Client: What is the starting design, and how does it sit?

Consultant: It is a helical minibinder against a SnoaL-like domain-containing protein from Methanoregulaceae.

Target: MALTGEQTDEVFEMLDLYAKYYRDKNYEKLLSITSKGISGFGSGPDEIVADYSGFKESVARDLSQAERVEITFYVFHVDGTMPCAWVTAFCIFDVVIDGEHVPMQGRMTALLRNTGSRWLFEQIHFSMPNVEQGWGESFPGAEE

Starting binder: SDEEDRAFELLKKLAKATQRAKTPEEFIERMRKVLEKSDNKEYADELIKALDRLAEKDPPQAELVQAFVDALVRILREVAR

Its helices 1 and 4 lie across the target's sheet, around Tyr74, Phe90 and Ile92, and helix 1 also reaches a target helix. Structures and outcomes here are computed, not measured.

Client: The first step puts glycine in place of Ala15, valine in place of Gln19, alanine in place of Val69 and lysine in place of Arg77. What do the originals touch?

Consultant: Ala15 and Val69 meet target Tyr74, Gln19 hydrogen-bonds to target Asp16, and Arg77 grazes target Pro103. Predicted affinity falls, and no reliable pose emerges. Lost packing or hydrogen bonding may contribute, so the start remains the parent sequence.

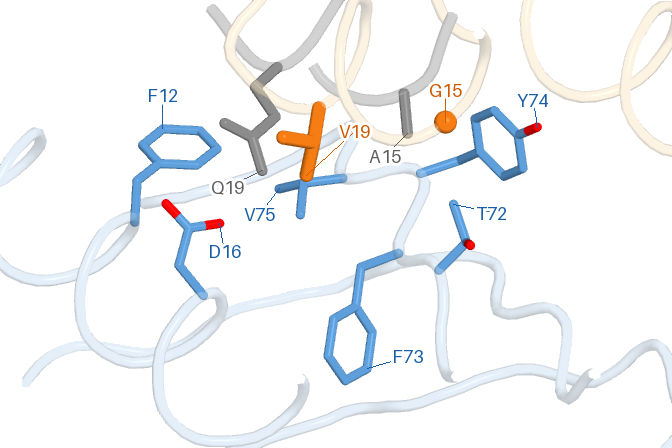
Valine in place of Gln19 and glycine in place of Ala15 near target Phe12, Asp16 and Tyr74, with old side chains gray, new ones orange and target residues blue. Each close-up shows one of several predicted models, with close polar atoms joined by dashes; the text follows the consensus of the predictions, so the two can differ.

Client: And lysine in place of Arg77 alone?

Consultant: Arginine only brushes target Pro103 through Gln105. Predicted affinity is essentially unchanged, so arginine stays. Lysine rests on Pro103, and the previous loss probably involves the other mutations.

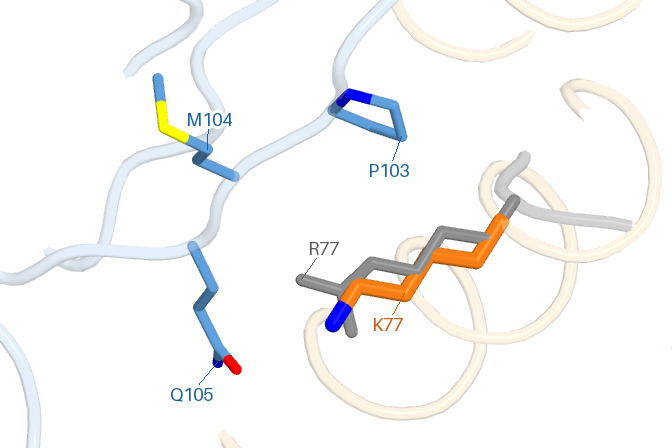
Lysine in place of Arg77 beside target Pro103, Met104 and Gln105.

Client: What about alanine in place of Leu11?

Consultant: Leucine lies against target Thr72, Tyr74 and Ile92, with a backbone hydrogen bond to Tyr74. The mutant is a far better predicted binder and becomes the parent sequence. That bond survives, while binder Leu76 reaches target Ile92 and binder Ala80 reaches target Pro103. A smaller side chain may let the helices settle onto the sheet.

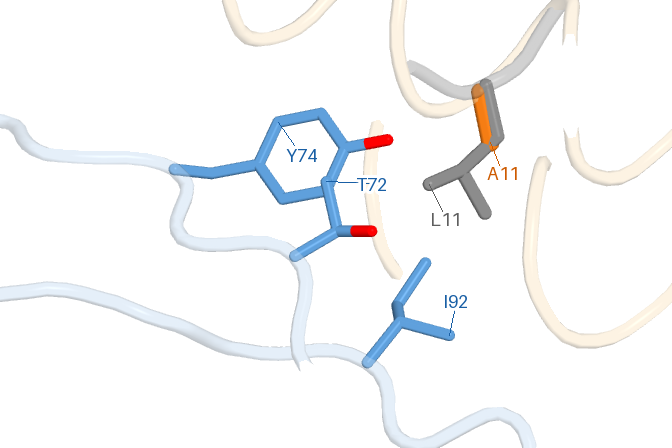
Alanine in place of Leu11 near target Thr72, Tyr74 and Ile92.

Client: And alanine in place of Leu76?

Consultant: This leucine covers target Ile92 and Pro103. Predicted affinity drops sharply, with no dependable pose, so leucine stays. Alanine is probably too short to cover that hydrophobic patch.

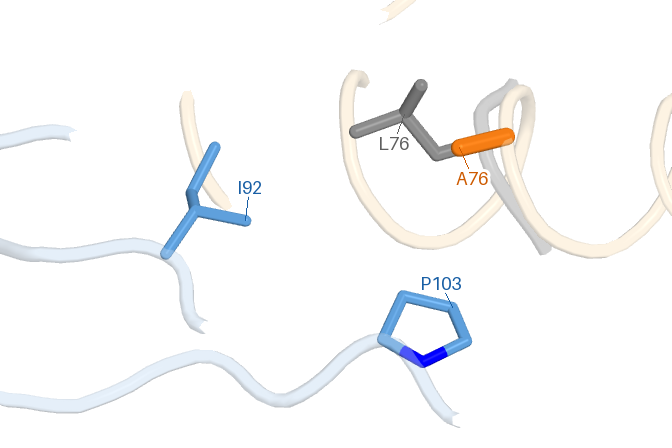
Alanine in place of Leu76 near target Ile92 and Pro103.

Client: Next come glutamate in place of Asp5, arginine in place of Gln19 and glutamine in place of Arg81.

Consultant: Asp5 grazes target His101, Gln19 lies on target Phe12, and Arg81 has no lasting contact. Together they are expected to enhance affinity greatly, and all carry forward. Glu5 forms a salt bridge with target Arg68 and hydrogen-bonds to His101; Arg19 keeps Phe12 and pairs with target Asp16. Complementary charges plausibly help, though the credit cannot be divided.

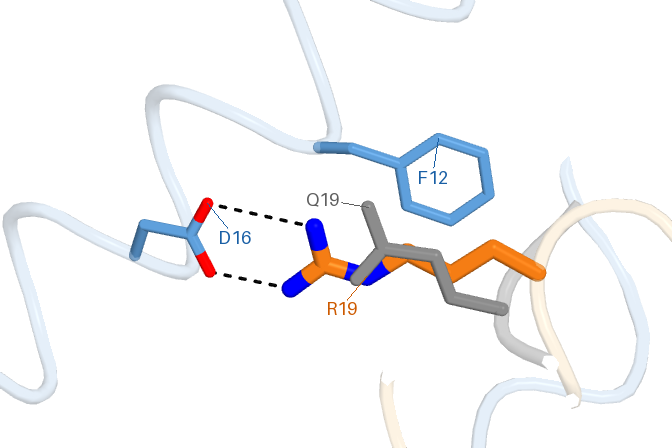
Arginine in place of Gln19 beside target Phe12 and Asp16.

Client: What does aspartate in place of Lys12 do?

Consultant: Lysine pairs with target Glu70, though it sits near the like-charged target Arg23. The mutant is far inferior by the score and is dropped. Aspartate merely skims target Thr72; reversing the charge breaks the salt bridge and may repel Glu70.

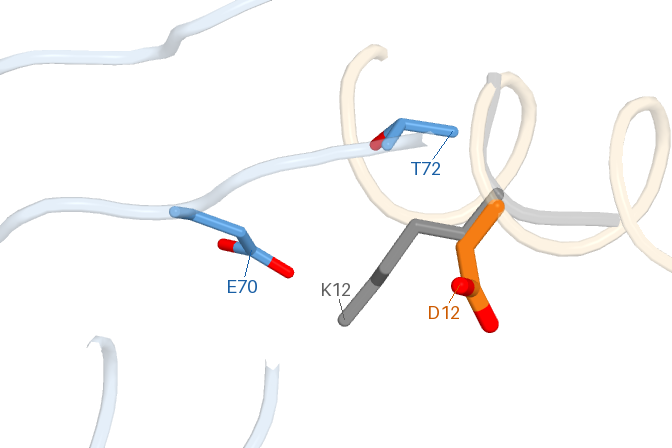
Aspartate in place of Lys12 near target Glu70 and Thr72.

Client: And tryptophan in place of Ala62?

Consultant: Alanine sits against target Phe76. Predicted affinity is much lower, so alanine stays. Tryptophan still meets Phe76 and new contacts appear elsewhere, but binder Val69 leaves target Tyr74 and binder Ala80 leaves target Pro103. The bulk may displace helix 4.

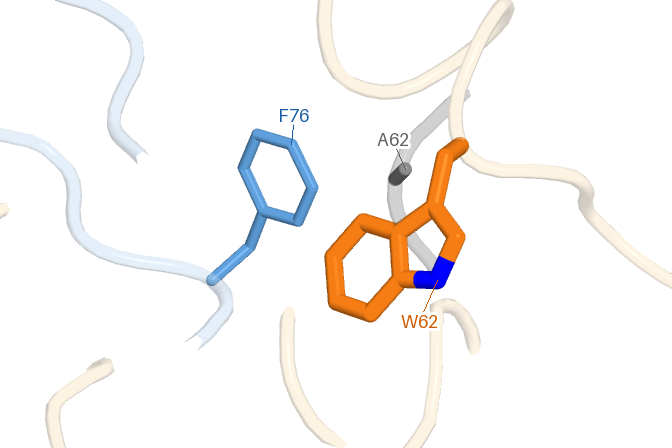
Tryptophan in place of Ala62 against target Phe76.

Client: Now tyrosine in place of Glu4, leucine in place of Phe8, leucine in place of Ile48 and glutamate in place of Gln66?

Consultant: Glu4 touches target His101, Phe8 target Asp94, His101 and Pro103, and Gln66 target Phe90; Ile48 is off the interface. Predicted affinity rises, making this the parent sequence. Tyr4 lies on His101 and hydrogen-bonds to Asp94, Leu8 keeps Asp94, and Glu66 adds a salt bridge to target Arg107. The new polar pairings may share responsibility.

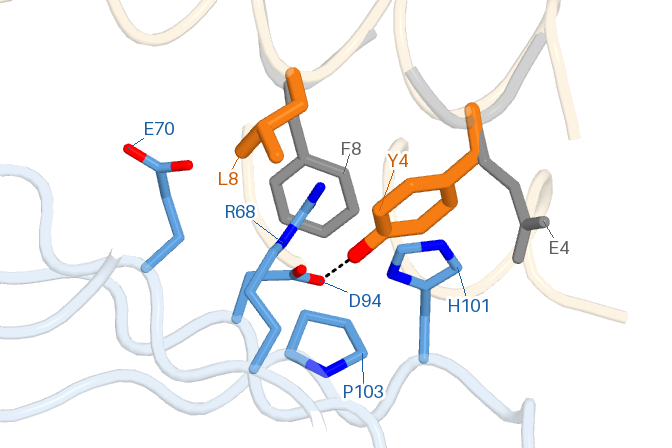
Leucine in place of Phe8 and tyrosine in place of Glu4 near target Asp94 and His101.

Client: How about leucine in place of Tyr4, aspartate in place of Glu5, glutamine in place of Leu8 and phenylalanine in place of Ala80?

Consultant: The first three engage target Asp94, His101 and Arg68, while Ala80 grazes His101. This is a much poorer predicted binder and is set aside. Leu4 loses Asp94, Asp5 keeps Arg68, Gln8 hydrogen-bonds to both, and Phe80 finds no steady partner. Losing the tyrosine may matter, but it is not isolated.

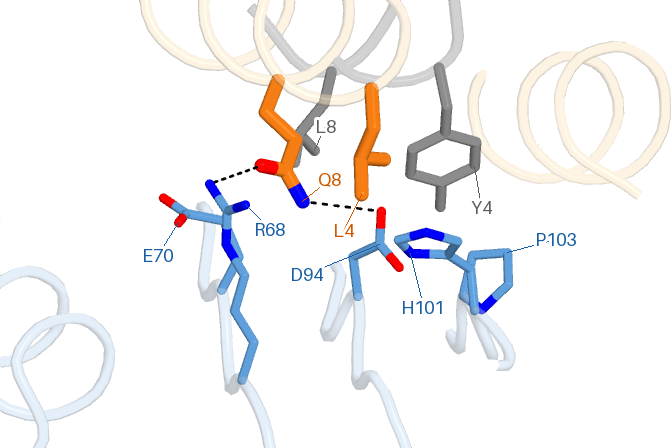
Glutamine in place of Leu8 and leucine in place of Tyr4 near target Arg68, Asp94 and His101.

Client: And methionine in place of Ala11, lysine in place of Ala15, aspartate in place of Glu66 and glutamate in place of Asp70?

Consultant: Both alanines meet target Tyr74, Glu66 pairs with target Arg107, and Asp70 hydrogen-bonds to target Gln105. Predicted affinity falls steeply; none is kept. Lys15 gains target Asp16, but the Arg107 and Gln105 bonds disappear. Met11 packs as leucine did, and binder Leu76 loses target Ile92, suggesting renewed crowding.

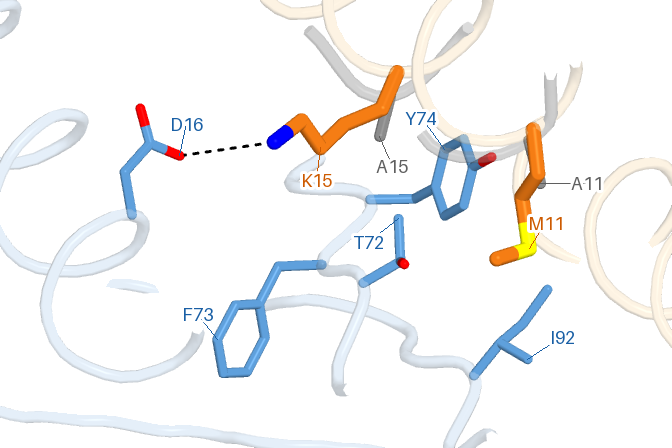
Lysine in place of Ala15 and methionine in place of Ala11 near target Asp16, Tyr74 and Ile92.

Client: What of valine in place of Arg20, isoleucine in place of Ala62, tyrosine in place of Leu72 and tryptophan in place of Val73?

Consultant: Arg20 pairs with target Asp9, Ala62 meets target Phe76, and Leu72 and Val73 share target Ile92. The set is expected to reduce affinity greatly and is discarded. The salt bridge goes, Tyr72 loses contact, Ile62 adds target Phe90, and Trp73 shifts to target Pro103. Binder Ala11 loses its bond to target Tyr74, so added bulk may disturb the seating.

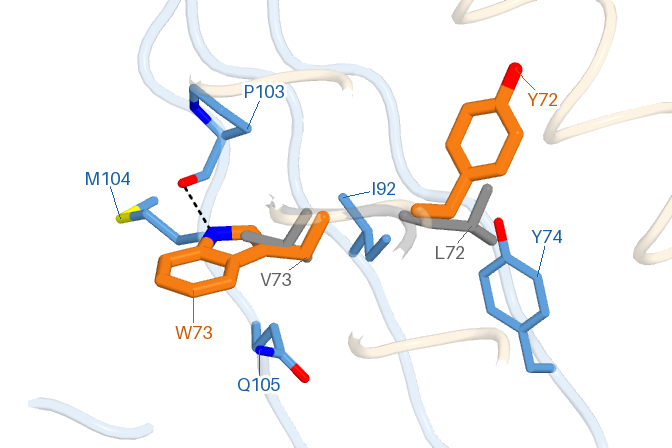
Tryptophan in place of Val73 and tyrosine in place of Leu72 near target Tyr74, Ile92 and Pro103.

Client: Then tyrosine in place of Leu8, glycine in place of Ala15, valine in place of Ala50 and glutamine in place of Glu66?

Consultant: Leu8 touches target Asp94, Ala15 target Tyr74, and Glu66 target Phe90 and Arg107; Ala50 makes no steady contact. Predicted affinity holds about level, and the parent sequence stands. Tyr8 hydrogen-bonds to target Thr72 and the Glu70 backbone, perhaps offsetting the lost salt bridge and Gly15's looser contact.

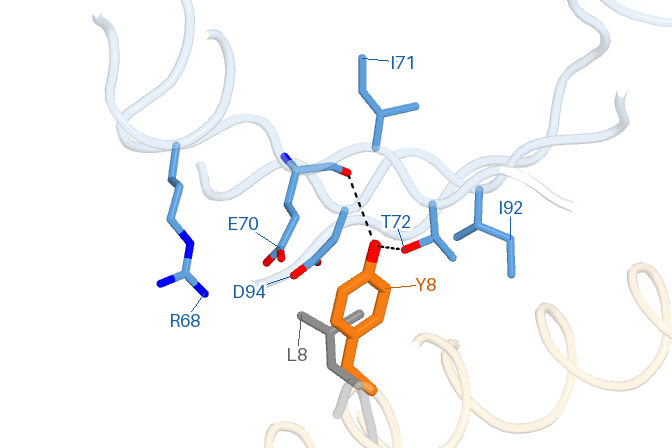
Tyrosine in place of Leu8 near target Glu70, Thr72 and Asp94.

Client: And valine in place of Leu14, alanine in place of Leu72 and lysine in place of Arg77?

Consultant: Leu14 is off the interface, Leu72 covers target Tyr74 and Ile92, and Arg77 now hydrogen-bonds to the target's Pro103 backbone. The variant is comparable by the score and is not adopted. Ala72 only grazes Ile92, but binder Phe68 reaches Tyr74, possibly compensating.

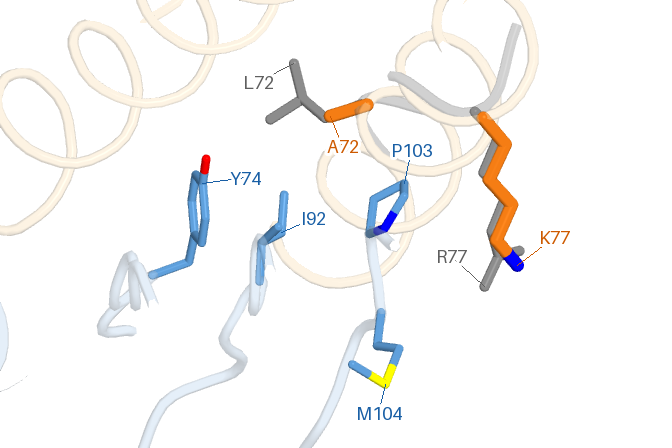
Lysine in place of Arg77 and alanine in place of Leu72 near target Tyr74, Ile92 and Pro103.

Client: What about only lysine in place of Arg77, on this parent sequence?

Consultant: Arginine both rests on target Pro103 and bonds to its backbone. Predicted affinity barely moves, so arginine remains. Lysine keeps just the packing, implying the bond adds little.

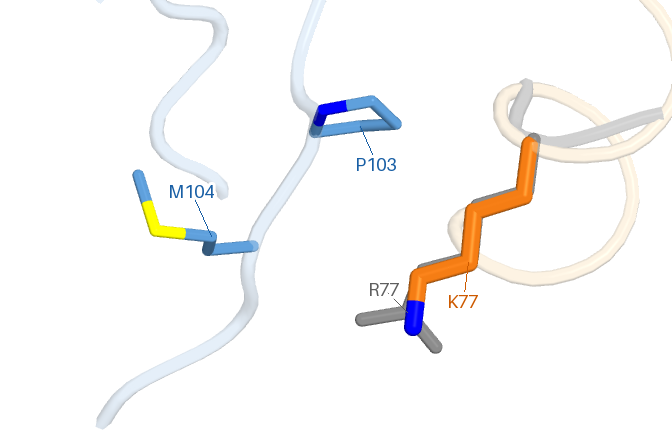
Lysine in place of Arg77 beside target Pro103 and Met104.

Client: And proline in place of Glu5, glycine in place of Val65, glutamine in place of Glu66 and alanine in place of Arg77?

Consultant: The originals engage target Arg68, Tyr74, Arg107 and Pro103, respectively. Predicted affinity is far lower, and the parent sequence holds. Both salt bridges vanish, although Gln66 hydrogen-bonds to Arg107, and Gly65 and Ala77 scarcely touch the target. Proline and glycine may also weaken the helices.

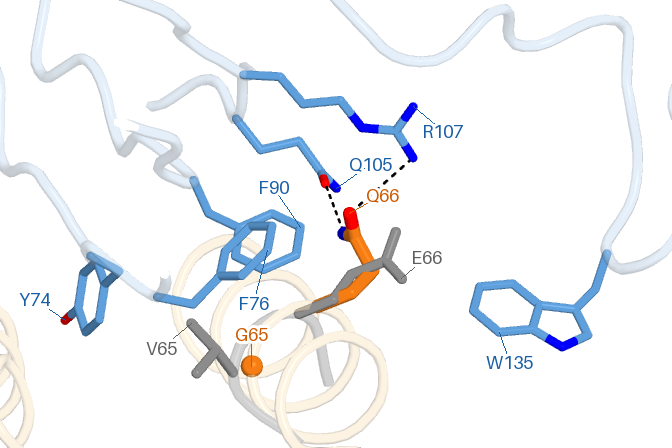
Glutamine in place of Glu66 and glycine in place of Val65 near target Tyr74, Phe90 and Arg107.

Client: How about phenylalanine in place of Ala11, tyrosine in place of Ala15, isoleucine in place of Val65 and tyrosine in place of Leu72?

Consultant: All the originals touch target Tyr74. The combination is inferior by the score and is not kept. Tyr15 and Ile65 broaden their contacts, but Phe11 and Tyr72 lose Tyr74, and binder Glu5 parts from target Arg68. Crowding may shift helix 1.

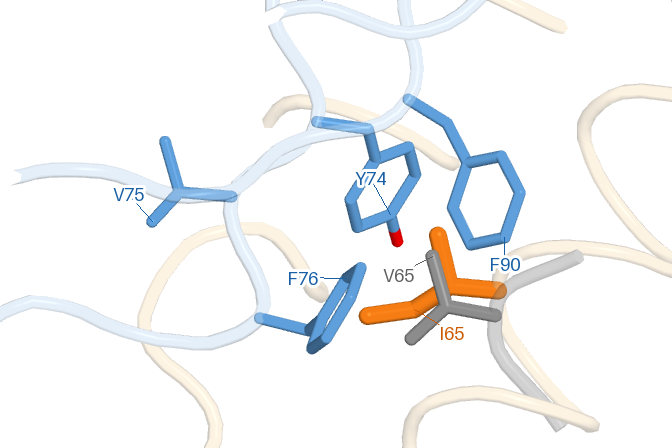
Isoleucine in place of Val65 near target Tyr74, Phe76 and Phe90.

Client: And isoleucine in place of Val69?

Consultant: Valine nestles among target Tyr74, Ile92 and Gln105. The mutant is a poorer predicted binder, so valine stays. Isoleucine adds target Phe90, but binder Val65 loses Tyr74 and binder Val73 loses Gln105, suggesting that one extra carbon unsettles the neighbours.

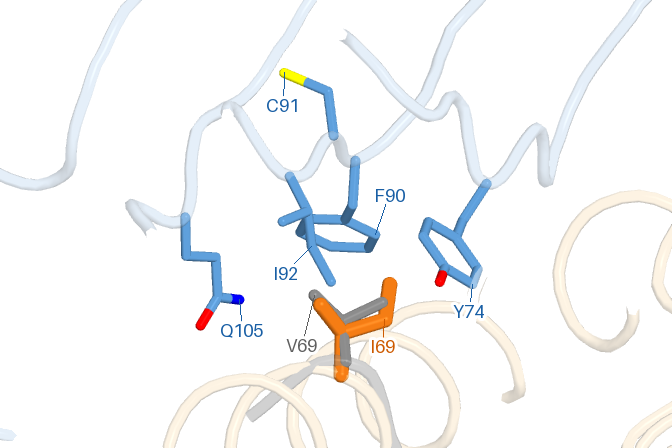
Isoleucine in place of Val69 among target Tyr74, Phe90, Ile92 and Gln105.

Client: Which design is best overall?

Consultant: The parent sequence from the eighth step, a far better predicted binder than the start, with a confidently modelled interface.

Final binder: SDEYERALELAKKLAKATRRAKTPEEFIERMRKVLEKSDNKEYADELLKALDRLAEKDPPQAELVEAFVDALVRILREVAQ

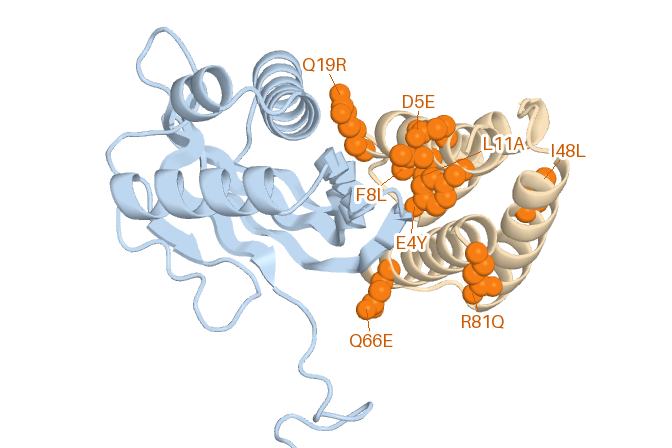
The final complex, with the target pale blue, the binder pale orange and side chains that differ from the start as orange spheres.

Client: So what does this target want?

Consultant: The predictions favor a close hydrophobic fit over target Tyr74, Phe76, Phe90, Ile92 and Pro103: alanine at binder positions 11 and 62, valine at 69 and leucine at 76. Around that, they favor binder Lys12 opposite target Glu70.

With support only from grouped mutations, they also favor binder Val65 on the sheet, Tyr4 by target Asp94, Glu5 and Glu66 by target Arg68 and Arg107, and Arg19 and Arg20 by target Asp16 and Asp9. Binder position 77 takes either arginine or lysine.

They argue against extra bulk at binder positions 11, 62 and 69, shrinking 76, and placing an acid at 12.